# Designing a nanobody against a DUF91 domain protein

The target is a DUF91 domain-containing protein from a Thermoprotei archaeon.

Target sequence: MYHGLKGSKVEVDVIIREGEVVAIEAESYAEEEDVDALALKTRYLERILGKRVAKAYIVAVNISKEALKRAKELGIEAISGNTVG

Starting nanobody, numbered sequentially along the chain: QVQLVESGGGLVQAGGSLRLSCAASGRSFLTFDVGWFRQAQGKEREFVATIRVSLGTTYYTNSVKGRFTISRDDATNTVYLQMNSLKPEDTAIYYCAATTNLNVPDGTKEEEYSYWGQGTQVTVSS

A model of the two together, with the target as the first chain:
Amino acid sequence: MYHGLKGSKVEVDVIIREGEVVAIEAESYAEEEDVDALALKTRYLERILGKRVAKAYIVAVNISKEALKRAKELGIEAISGNTVG
Amino acid sequence: QVQLVESGGGLVQAGGSLRLSCAASGRSFLTFDVGWFRQAQGKEREFVATIRVSLGTTYYTNSVKGRFTISRDDATNTVYLQMNSLKPEDTAIYYCAATTNLNVPDGTKEEEYSYWGQGTQVTVSS
Repeated sequence: MYHGLKGSKVEVDVIIREGEVVAIEAESYAEEEDVDALALKTRYLERILGKRVAKAYIVAVNISKEALKRAKELGIEAISGNTVG
Repeated sequence: QVQLVESGGGLVQAGGSLRLSCAASGRSFLTFDVGWFRQAQGKEREFVATIRVSLGTTYYTNSVKGRFTISRDDATNTVYLQMNSLKPEDTAIYYCAATTNLNVPDGTKEEEYSYWGQGTQVTVSS
């Protein structure tokens, strides 16, 4: 029995707005690792699409202080109701 | 923490070639935009070439287009600048620069880059 070769589940909505590819990920609680994962998914998405992803958003009910700082460092826009930490 | 180390500079006759290398410690370049800038004595530092590593897309300043090629090698985590048909006006200190910020519009501005190498001297003699 093989263990869990993870199938590729990508929970990133992709929309095209004004000719630009935009990636959006929604979370109930966003932590730093969620932001790092989005950054990597976005670059992988660029390789798959052959197009630049101009904007990435992480949308959360709650976001940790560490995740908010990380999002700023990576140029990912964070939208949340609360910052916790 | 990202540290960039350039190598490959030196003295070369006009018409010759050099290949500059930019190696990063500790992290894959996949999530980076990587650029080369140069500064000639008495001049402001200027953009030379950039690569968005995820896409492999490149852009060059007009004066080097057709002569210089920026490229990447994921296996060695290195970005290269191949400089052919060198001219005396290419004489400068060459700097490697990198950023992980997604919002780098075109990669031609110094302000868009967060990490910088120490520079390597390229001198092209007549």

Nothing here is measured at the bench: every structure and every effect on binding is a computed prediction.

## The binding loops around target Arg43 and Arg52

The first candidate combines Leu30Ile, Thr31Lys, Leu55Glu and Pro105Thr. In the starting design, our initial template, Leu30 rests on target Arg47, Leu55 lies against target Glu46 and Gly50 through Arg52, and Thr31 and Pro105 make backbone hydrogen bonds with target Arg43 and Arg52, respectively. The result is likely a far poorer binder, with no reliable pose. Charge repulsion may contribute, but no mutation can be singled out.

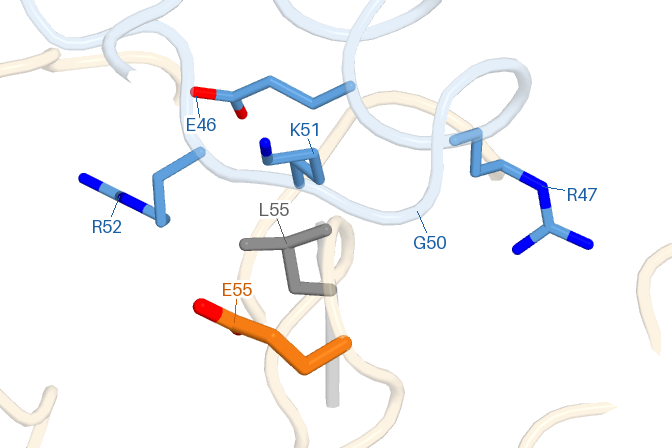
Leu55Glu beside target Glu46 and Arg52, with the old side chain in gray, the new in orange and target residues in blue. Here and below, any dashes link polar atoms that lie close in one sampled model; the text counts only contacts that most of the models share.

Next come Thr100Lys and Leu102Tyr in CDR3. Thr100 grazes target Arg43 and Leu74, while Leu102 contacts target Thr42 and Ala56 and pairs backbones with target Leu74. Predicted affinity falls steeply. No convincing complex forms, perhaps because the ring is too bulky or the lysine repels target Arg43.

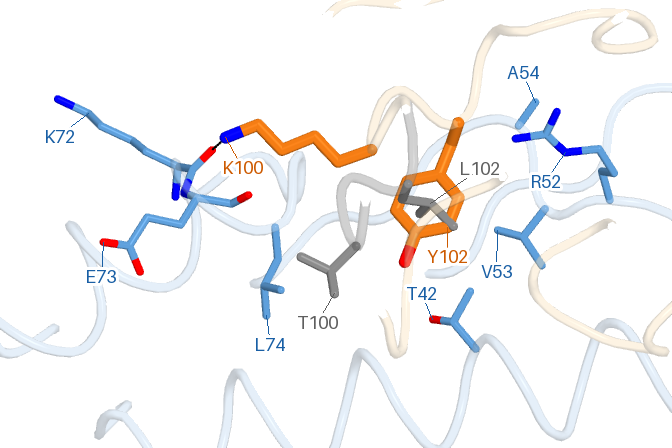
Leu102Tyr and Thr100Lys near target Thr42, Val53 and Leu74.

Ser54Asp changes a CDR2 serine that touches target Arg43 and hydrogen-bonds to target Glu46. Modeling suggests a large loss of affinity, and the pose becomes uncertain. Aspartate probably replaces a hydrogen-bond donor with a charge that the glutamate repels.

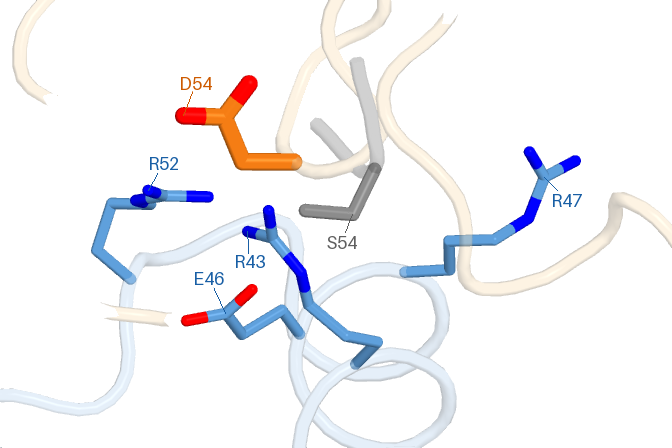
Ser54Asp among target Arg43, Glu46 and Arg47.

Another candidate joins Thr31Ser, Arg52Gly, Ser54Glu and Leu102Phe. Binder Arg52 forms a salt bridge with target Glu46, Ser54's partner; Thr31 touches target Arg43, and Leu102 target Thr42. This is likely a much weaker binder than the template. It finds no dependable pose, plausibly in part because both polar links to target Glu46 are removed.

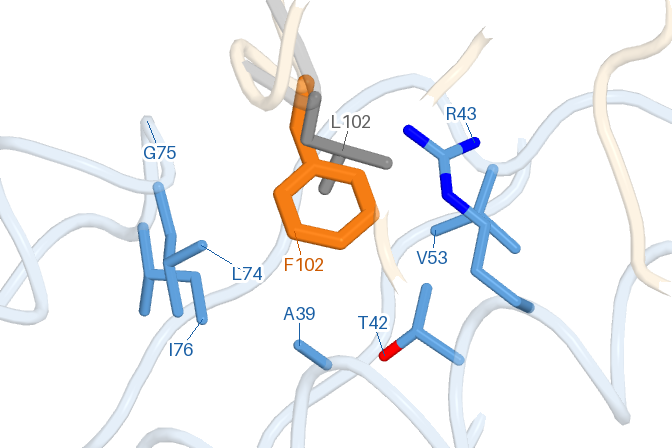
Leu102Phe near target Thr42, Val53 and Leu74.

## CDR2 residue 55 and the neighboring loops

Asp33Asn and Leu55Phe alter an aspartate that only brushes target Arg43 and the leucine covering target Glu46 and Gly50 through Arg52. Computed affinity drops sharply. With no trustworthy pose, a poorly fitting ring is only one possible explanation.

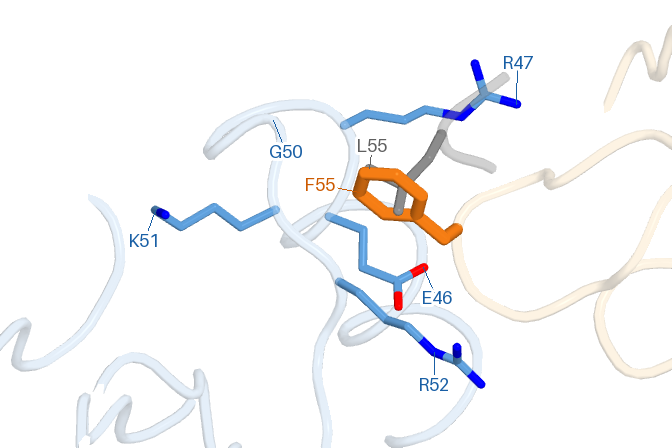
Leu55Phe beside target Glu46, Gly50 and Lys51.

Leu55Arg changes that leucine alone, at the same patch around target Gly50. The model indicates a heavy loss of affinity and cannot place the binder securely. Arginine could pair with target Glu46, but target Lys51 and Arg52 may repel it.

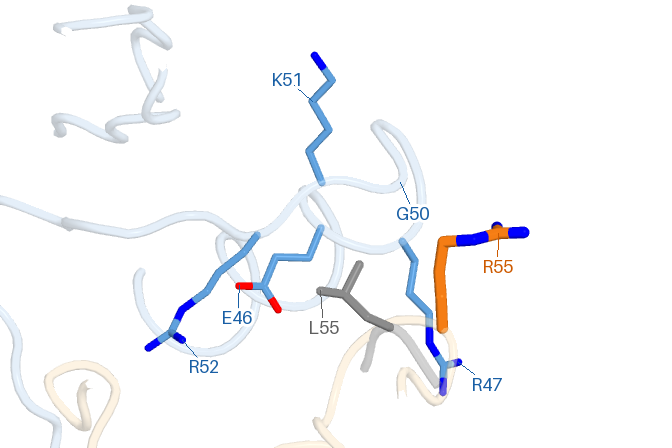
Leu55Arg, overlaid on the template's pose, near target Glu46, Lys51 and Arg52.

Thr31Trp and Leu102Tyr put rings where threonine meets target Arg43 and leucine meets target Thr42 and Ala56. The pair likely makes a poorer binder, though the decline is less severe than the earlier ones. Its pose is unresolved, and either ring could be crowding the interface.

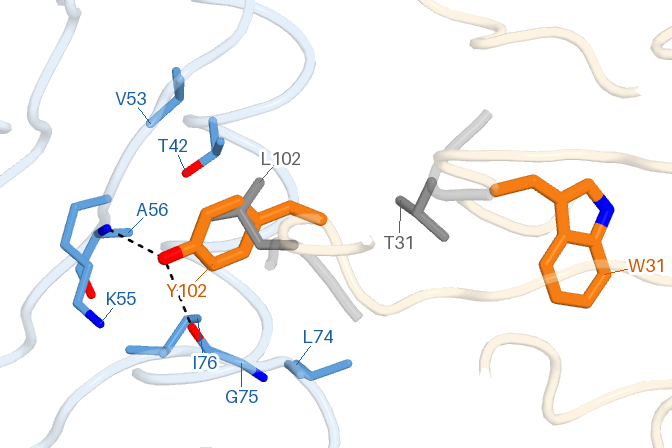
Leu102Tyr and Thr31Trp, with target Thr42, Ala56 and Leu74.

Leu55Lys replaces the leucine lying along target Glu46, Lys51 and Arg52. Expected affinity plunges, and no firm pose emerges. Both charges have now fared badly here, suggesting that the loss of leucine's hydrophobic packing matters more than the sign.

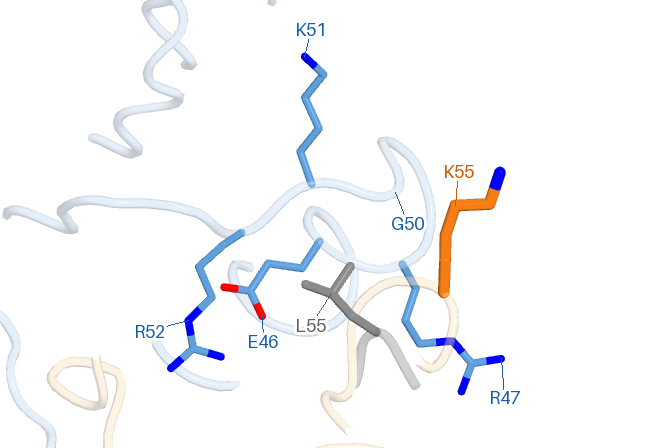
Leu55Lys near target Glu46, Lys51 and Arg52.

Leu55Tyr offers the same target patch, around Glu46 and Gly50, an uncharged ring. In the model, the binder loses much of its affinity and has no settled position. Together with the phenylalanine candidate, this hints that leucine's compact, branched shape matters too.

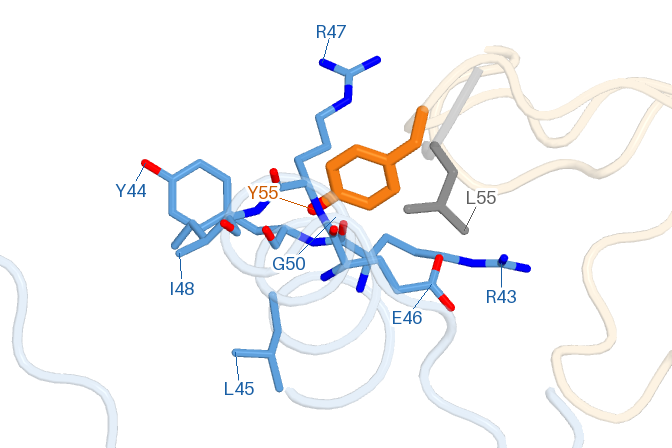
Leu55Tyr, overlaid on the template's pose, near target Glu46, Arg47 and Gly50.

## CDR1 and CDR3 across the target's helices

Leu30Tyr, Thr31Ile, Asn103Trp and Val104Ile arrive together. Leu30 and Thr31 contact target Arg47 and Arg43, while Asn103 and Val104 hydrogen-bond through backbone atoms with target Gly75 and Arg52. The candidate is likely on par with the template, which stays.

Tyr30 now lies on target Asp36, Ala39 and Leu40, and binder Arg27 gains a salt bridge to target Asp36. Ile104 keeps its hydrogen bond, but those at binder positions 31, 103 and 105 disappear. Gains and losses may cancel.

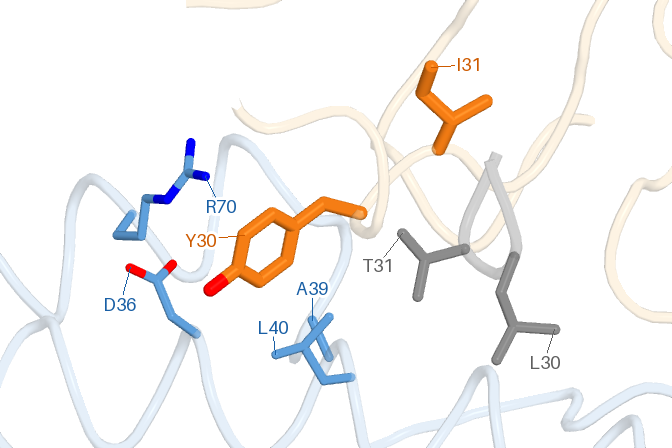
Leu30Tyr and Thr31Ile by target Asp36, Ala39 and Leu40, with the old binder overlaid on the new pose.

Phe29Asp changes a CDR1 residue with no consistent target contact. Predicted affinity climbs sharply, and this candidate becomes the template.

Asp29 touches target Leu40 and makes a backbone hydrogen bond with target Arg43. Binder Leu30 also reaches target Leu40, Phe32 meets target Ala39, and Arg27 pairs with target Asp36, although Leu102 leaves target Thr42. Asp29 forms no salt bridge itself, so it may help by reseating the loop and offsetting nearby positive charge.

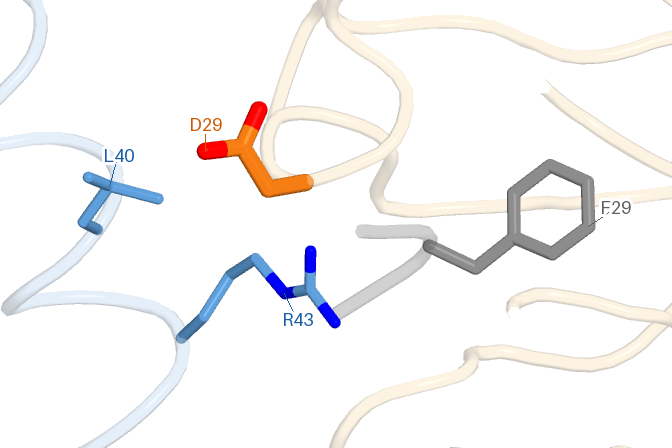
Phe29Asp by target Leu40 and Arg43, with the old binder overlaid on the new pose.

The next set is Thr31Ile, Thr57Ile, Asn103Leu and Glu110Pro. In the new template, Thr31 skims target Arg43, Asn103 skims target Arg52, Ala54 and Gly75, and the other two make no lasting contact. Modeling suggests a gain in affinity, so all four are carried forward.

Ile31 makes a backbone hydrogen bond with target Arg43, and Leu103 settles on target Gly75, whose lack of a side chain leaves room for close packing. Ile57 and Pro110 stay off the interface. The credit cannot be divided among them.

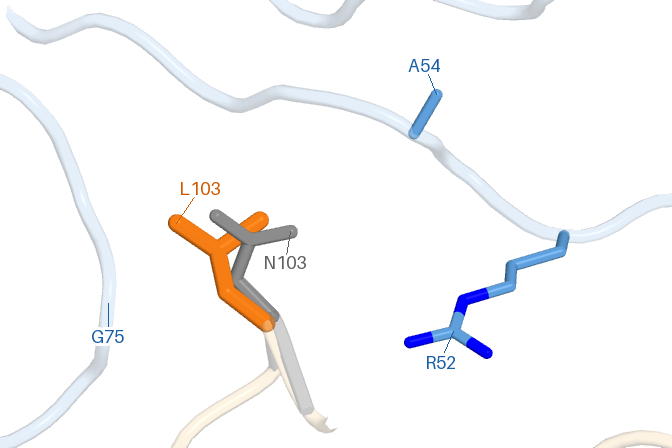
Asn103Leu near target Arg52, Ala54 and Gly75.

## The middle of the interface, from target Thr42 to Glu46

Ser54Gly removes the binder hydroxyl that bonds to target Glu46. This is likely a far poorer binder than the template. Glycine hardly reaches target Arg43, Glu46 or Arg47, and since it adds neither bulk nor charge, the missing hydrogen bond is a probable cause.

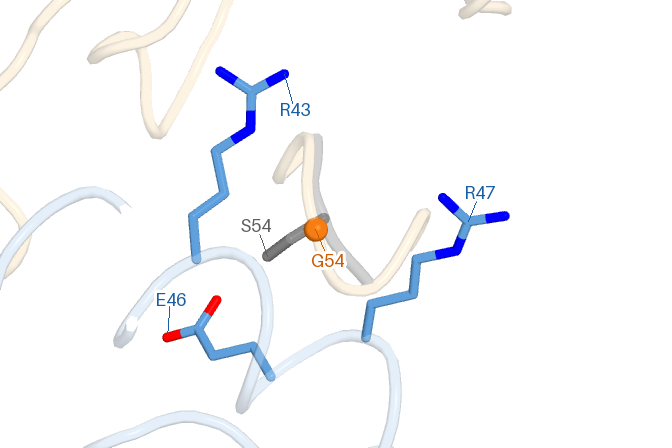
Ser54Gly near target Arg43, Glu46 and Arg47.

Arg27Gln, Ser54Asn, Thr100Arg and Leu103Glu change, respectively, the salt bridge to target Asp36, the hydrogen bond to target Glu46, light contacts with target Glu73 and Leu74, and the packing on target Gly75. Computed affinity tumbles. No credible pose remains to show which change matters most.

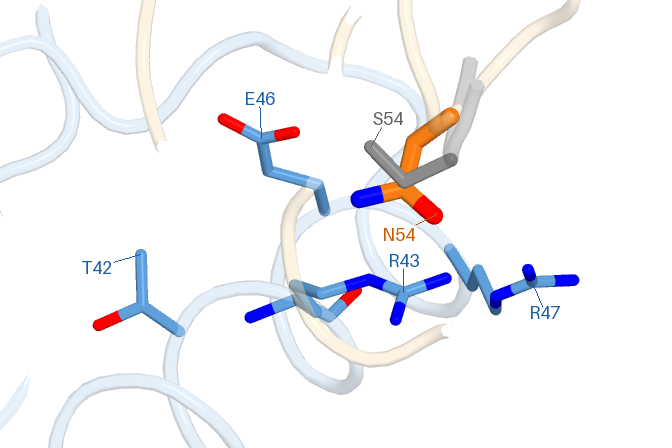
Ser54Asn, overlaid on the template's pose, near target Arg43, Glu46 and Arg47.

Phe32Ile and Asp33Ala shrink two CDR1 residues. Phe32 sits against target Thr42 and Arg43, while Asp33 has no persistent contact. The model indicates improved affinity, and the pair joins the template.

Ile32 stays on target Arg43, and Leu102 regains target Thr42, perhaps using space the ring has vacated. The backbone hydrogen bonds with target Arg43 shift from binder residues 29 and 31 to 30 and 100. Ala33 touches nothing steadily, but could contribute indirectly.

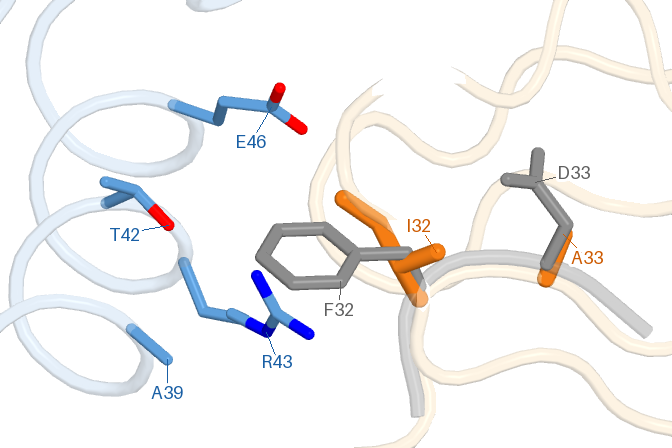
Phe32Ile and Asp33Ala near target Ala39, Thr42 and Arg43.

## The contacts of binder residues 30, 54 and 102

Leu30Glu replaces a leucine that now rests on target Leu40 and makes a backbone hydrogen bond with target Arg43. The candidate is likely a much weaker binder. Glu30 keeps the hydrogen bond and forms a salt bridge with target Arg70, but leaves target Leu40 and approaches the like-charged target Asp36. The salt bridge apparently cannot compensate.

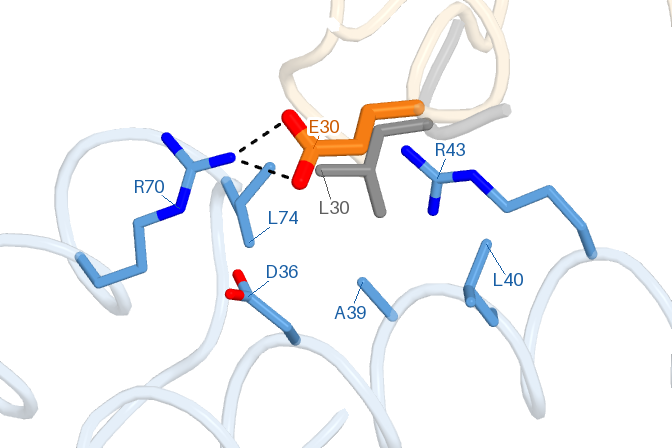
Leu30Glu among target Asp36, Leu40 and Arg70.

Leu30Arg comes with Leu102Ile. Leu30 contacts target Leu40, and Leu102 nestles among target Thr42, Val53, Lys55 and Ala56. Expected affinity falls a long way.

Arg30 mirrors the glutamate, pairing with target Asp36 but sitting near target Arg70, so either charge seems to meet a repelling neighbor. Ile102 loses target Thr42 and Val53, and Ser54 no longer bonds to target Glu46. Both mutations may share the blame.

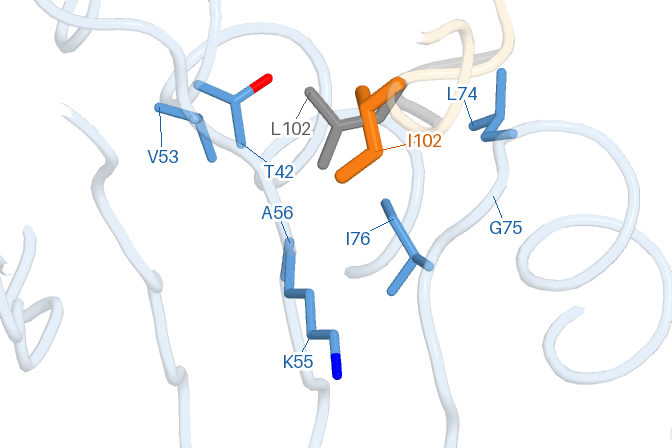
Leu102Ile among target Thr42, Val53 and Ala56.

Ser54Thr adds a methyl group to the residue touching target Arg43 and bonding to target Glu46. Modeling suggests that affinity is retained, and the template keeps its serine. Thr54 preserves the hydrogen bond and also touches target Arg47, supporting the idea that a small hydroxyl side chain is what counts.

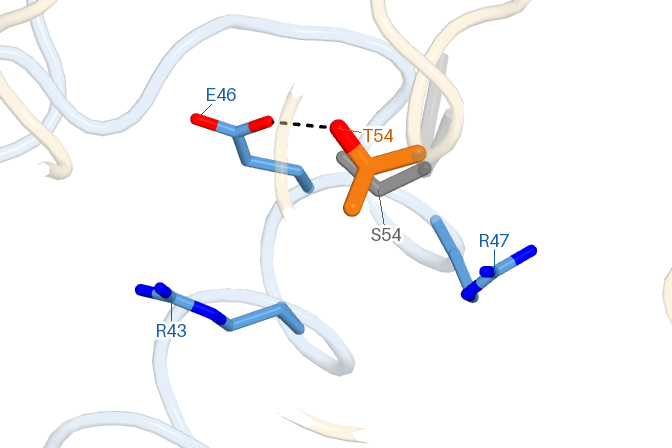
Ser54Thr against target Arg43, Glu46 and Arg47.

Arg27Tyr, Ser54Asp, Val104Leu and Pro105Leu span all three loops. Arg27 pairs with target Asp36 and Ser54 with target Glu46, while Val104 and Pro105 make backbone hydrogen bonds with target Arg52. This is likely a far poorer binder than the template.

Tyr27 trades the salt bridge for a hydrogen bond to target Arg70. Leu104 keeps its backbone bond, but Leu105 does not. Asp54 gains salt bridges to target Arg43 and Arg47 yet sits close to target Glu46, a repulsion consistent with its poor showing alone.

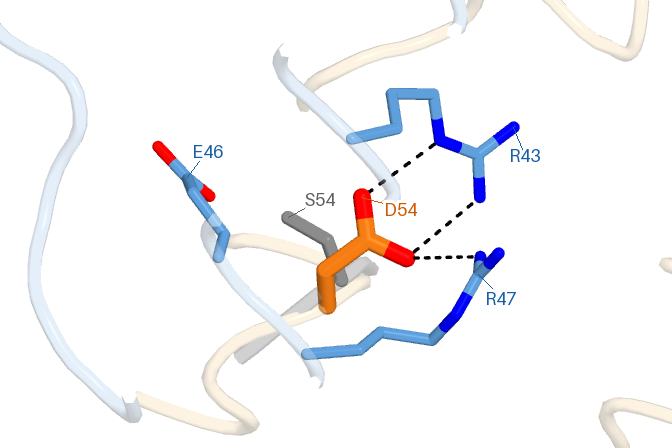
Ser54Asp between target Arg43, Glu46 and Arg47.

## The complex as a whole

The best design carries Phe29Asp, Thr31Ile, Phe32Ile, Asp33Ala, Thr57Ile, Asn103Leu and Glu110Pro. It is predicted to bind far better than the start, with a confidently modeled interface.

Final sequence: QVQLVESGGGLVQAGGSLRLSCAASGRSDLIIAVGWFRQAQGKEREFVATIRVSLGITYYTNSVKGRFTISRDDATNTVYLQMNSLKPEDTAIYYCAATTNLLVPDGTKPEEYSYWGQGTQVTVSS

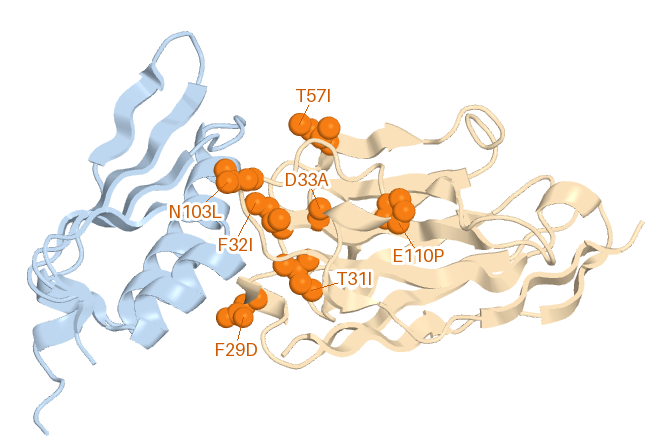
The final complex, with the target pale blue, the binder pale orange and the mutated side chains as orange spheres.

## What this target wants

In CDR2, the predictions favor serine or threonine at binder position 54 to hydrogen-bond with target Glu46, supported by the salt bridge from binder Arg52. They favor leucine at 55 against the target's Gly50 to Arg52 loop.

In CDR1, they favor aspartate over phenylalanine at 29 and an uncharged residue at 30, where leucine covers target Leu40. Binder Arg27 pairs with target Asp36. Isoleucine at 32, against target Arg43, is favored alongside alanine at 33.

In CDR3, the preferred design has leucine at 102 among target Thr42, Val53 and Ala56, and leucine at 103 on target Gly75, though neither position is tested alone. Binder residues 100, 102, 104 and 105 add hydrogen bonds through backbone atoms.

The predictions argue against losing the hydroxyl at 54, placing charges at 30 or 55, and adding rings at 55 or, less certainly, 102. Where this target's acidic and basic residues sit side by side, they favor compact packing and well-placed hydrogen bonds over extra salt bridges.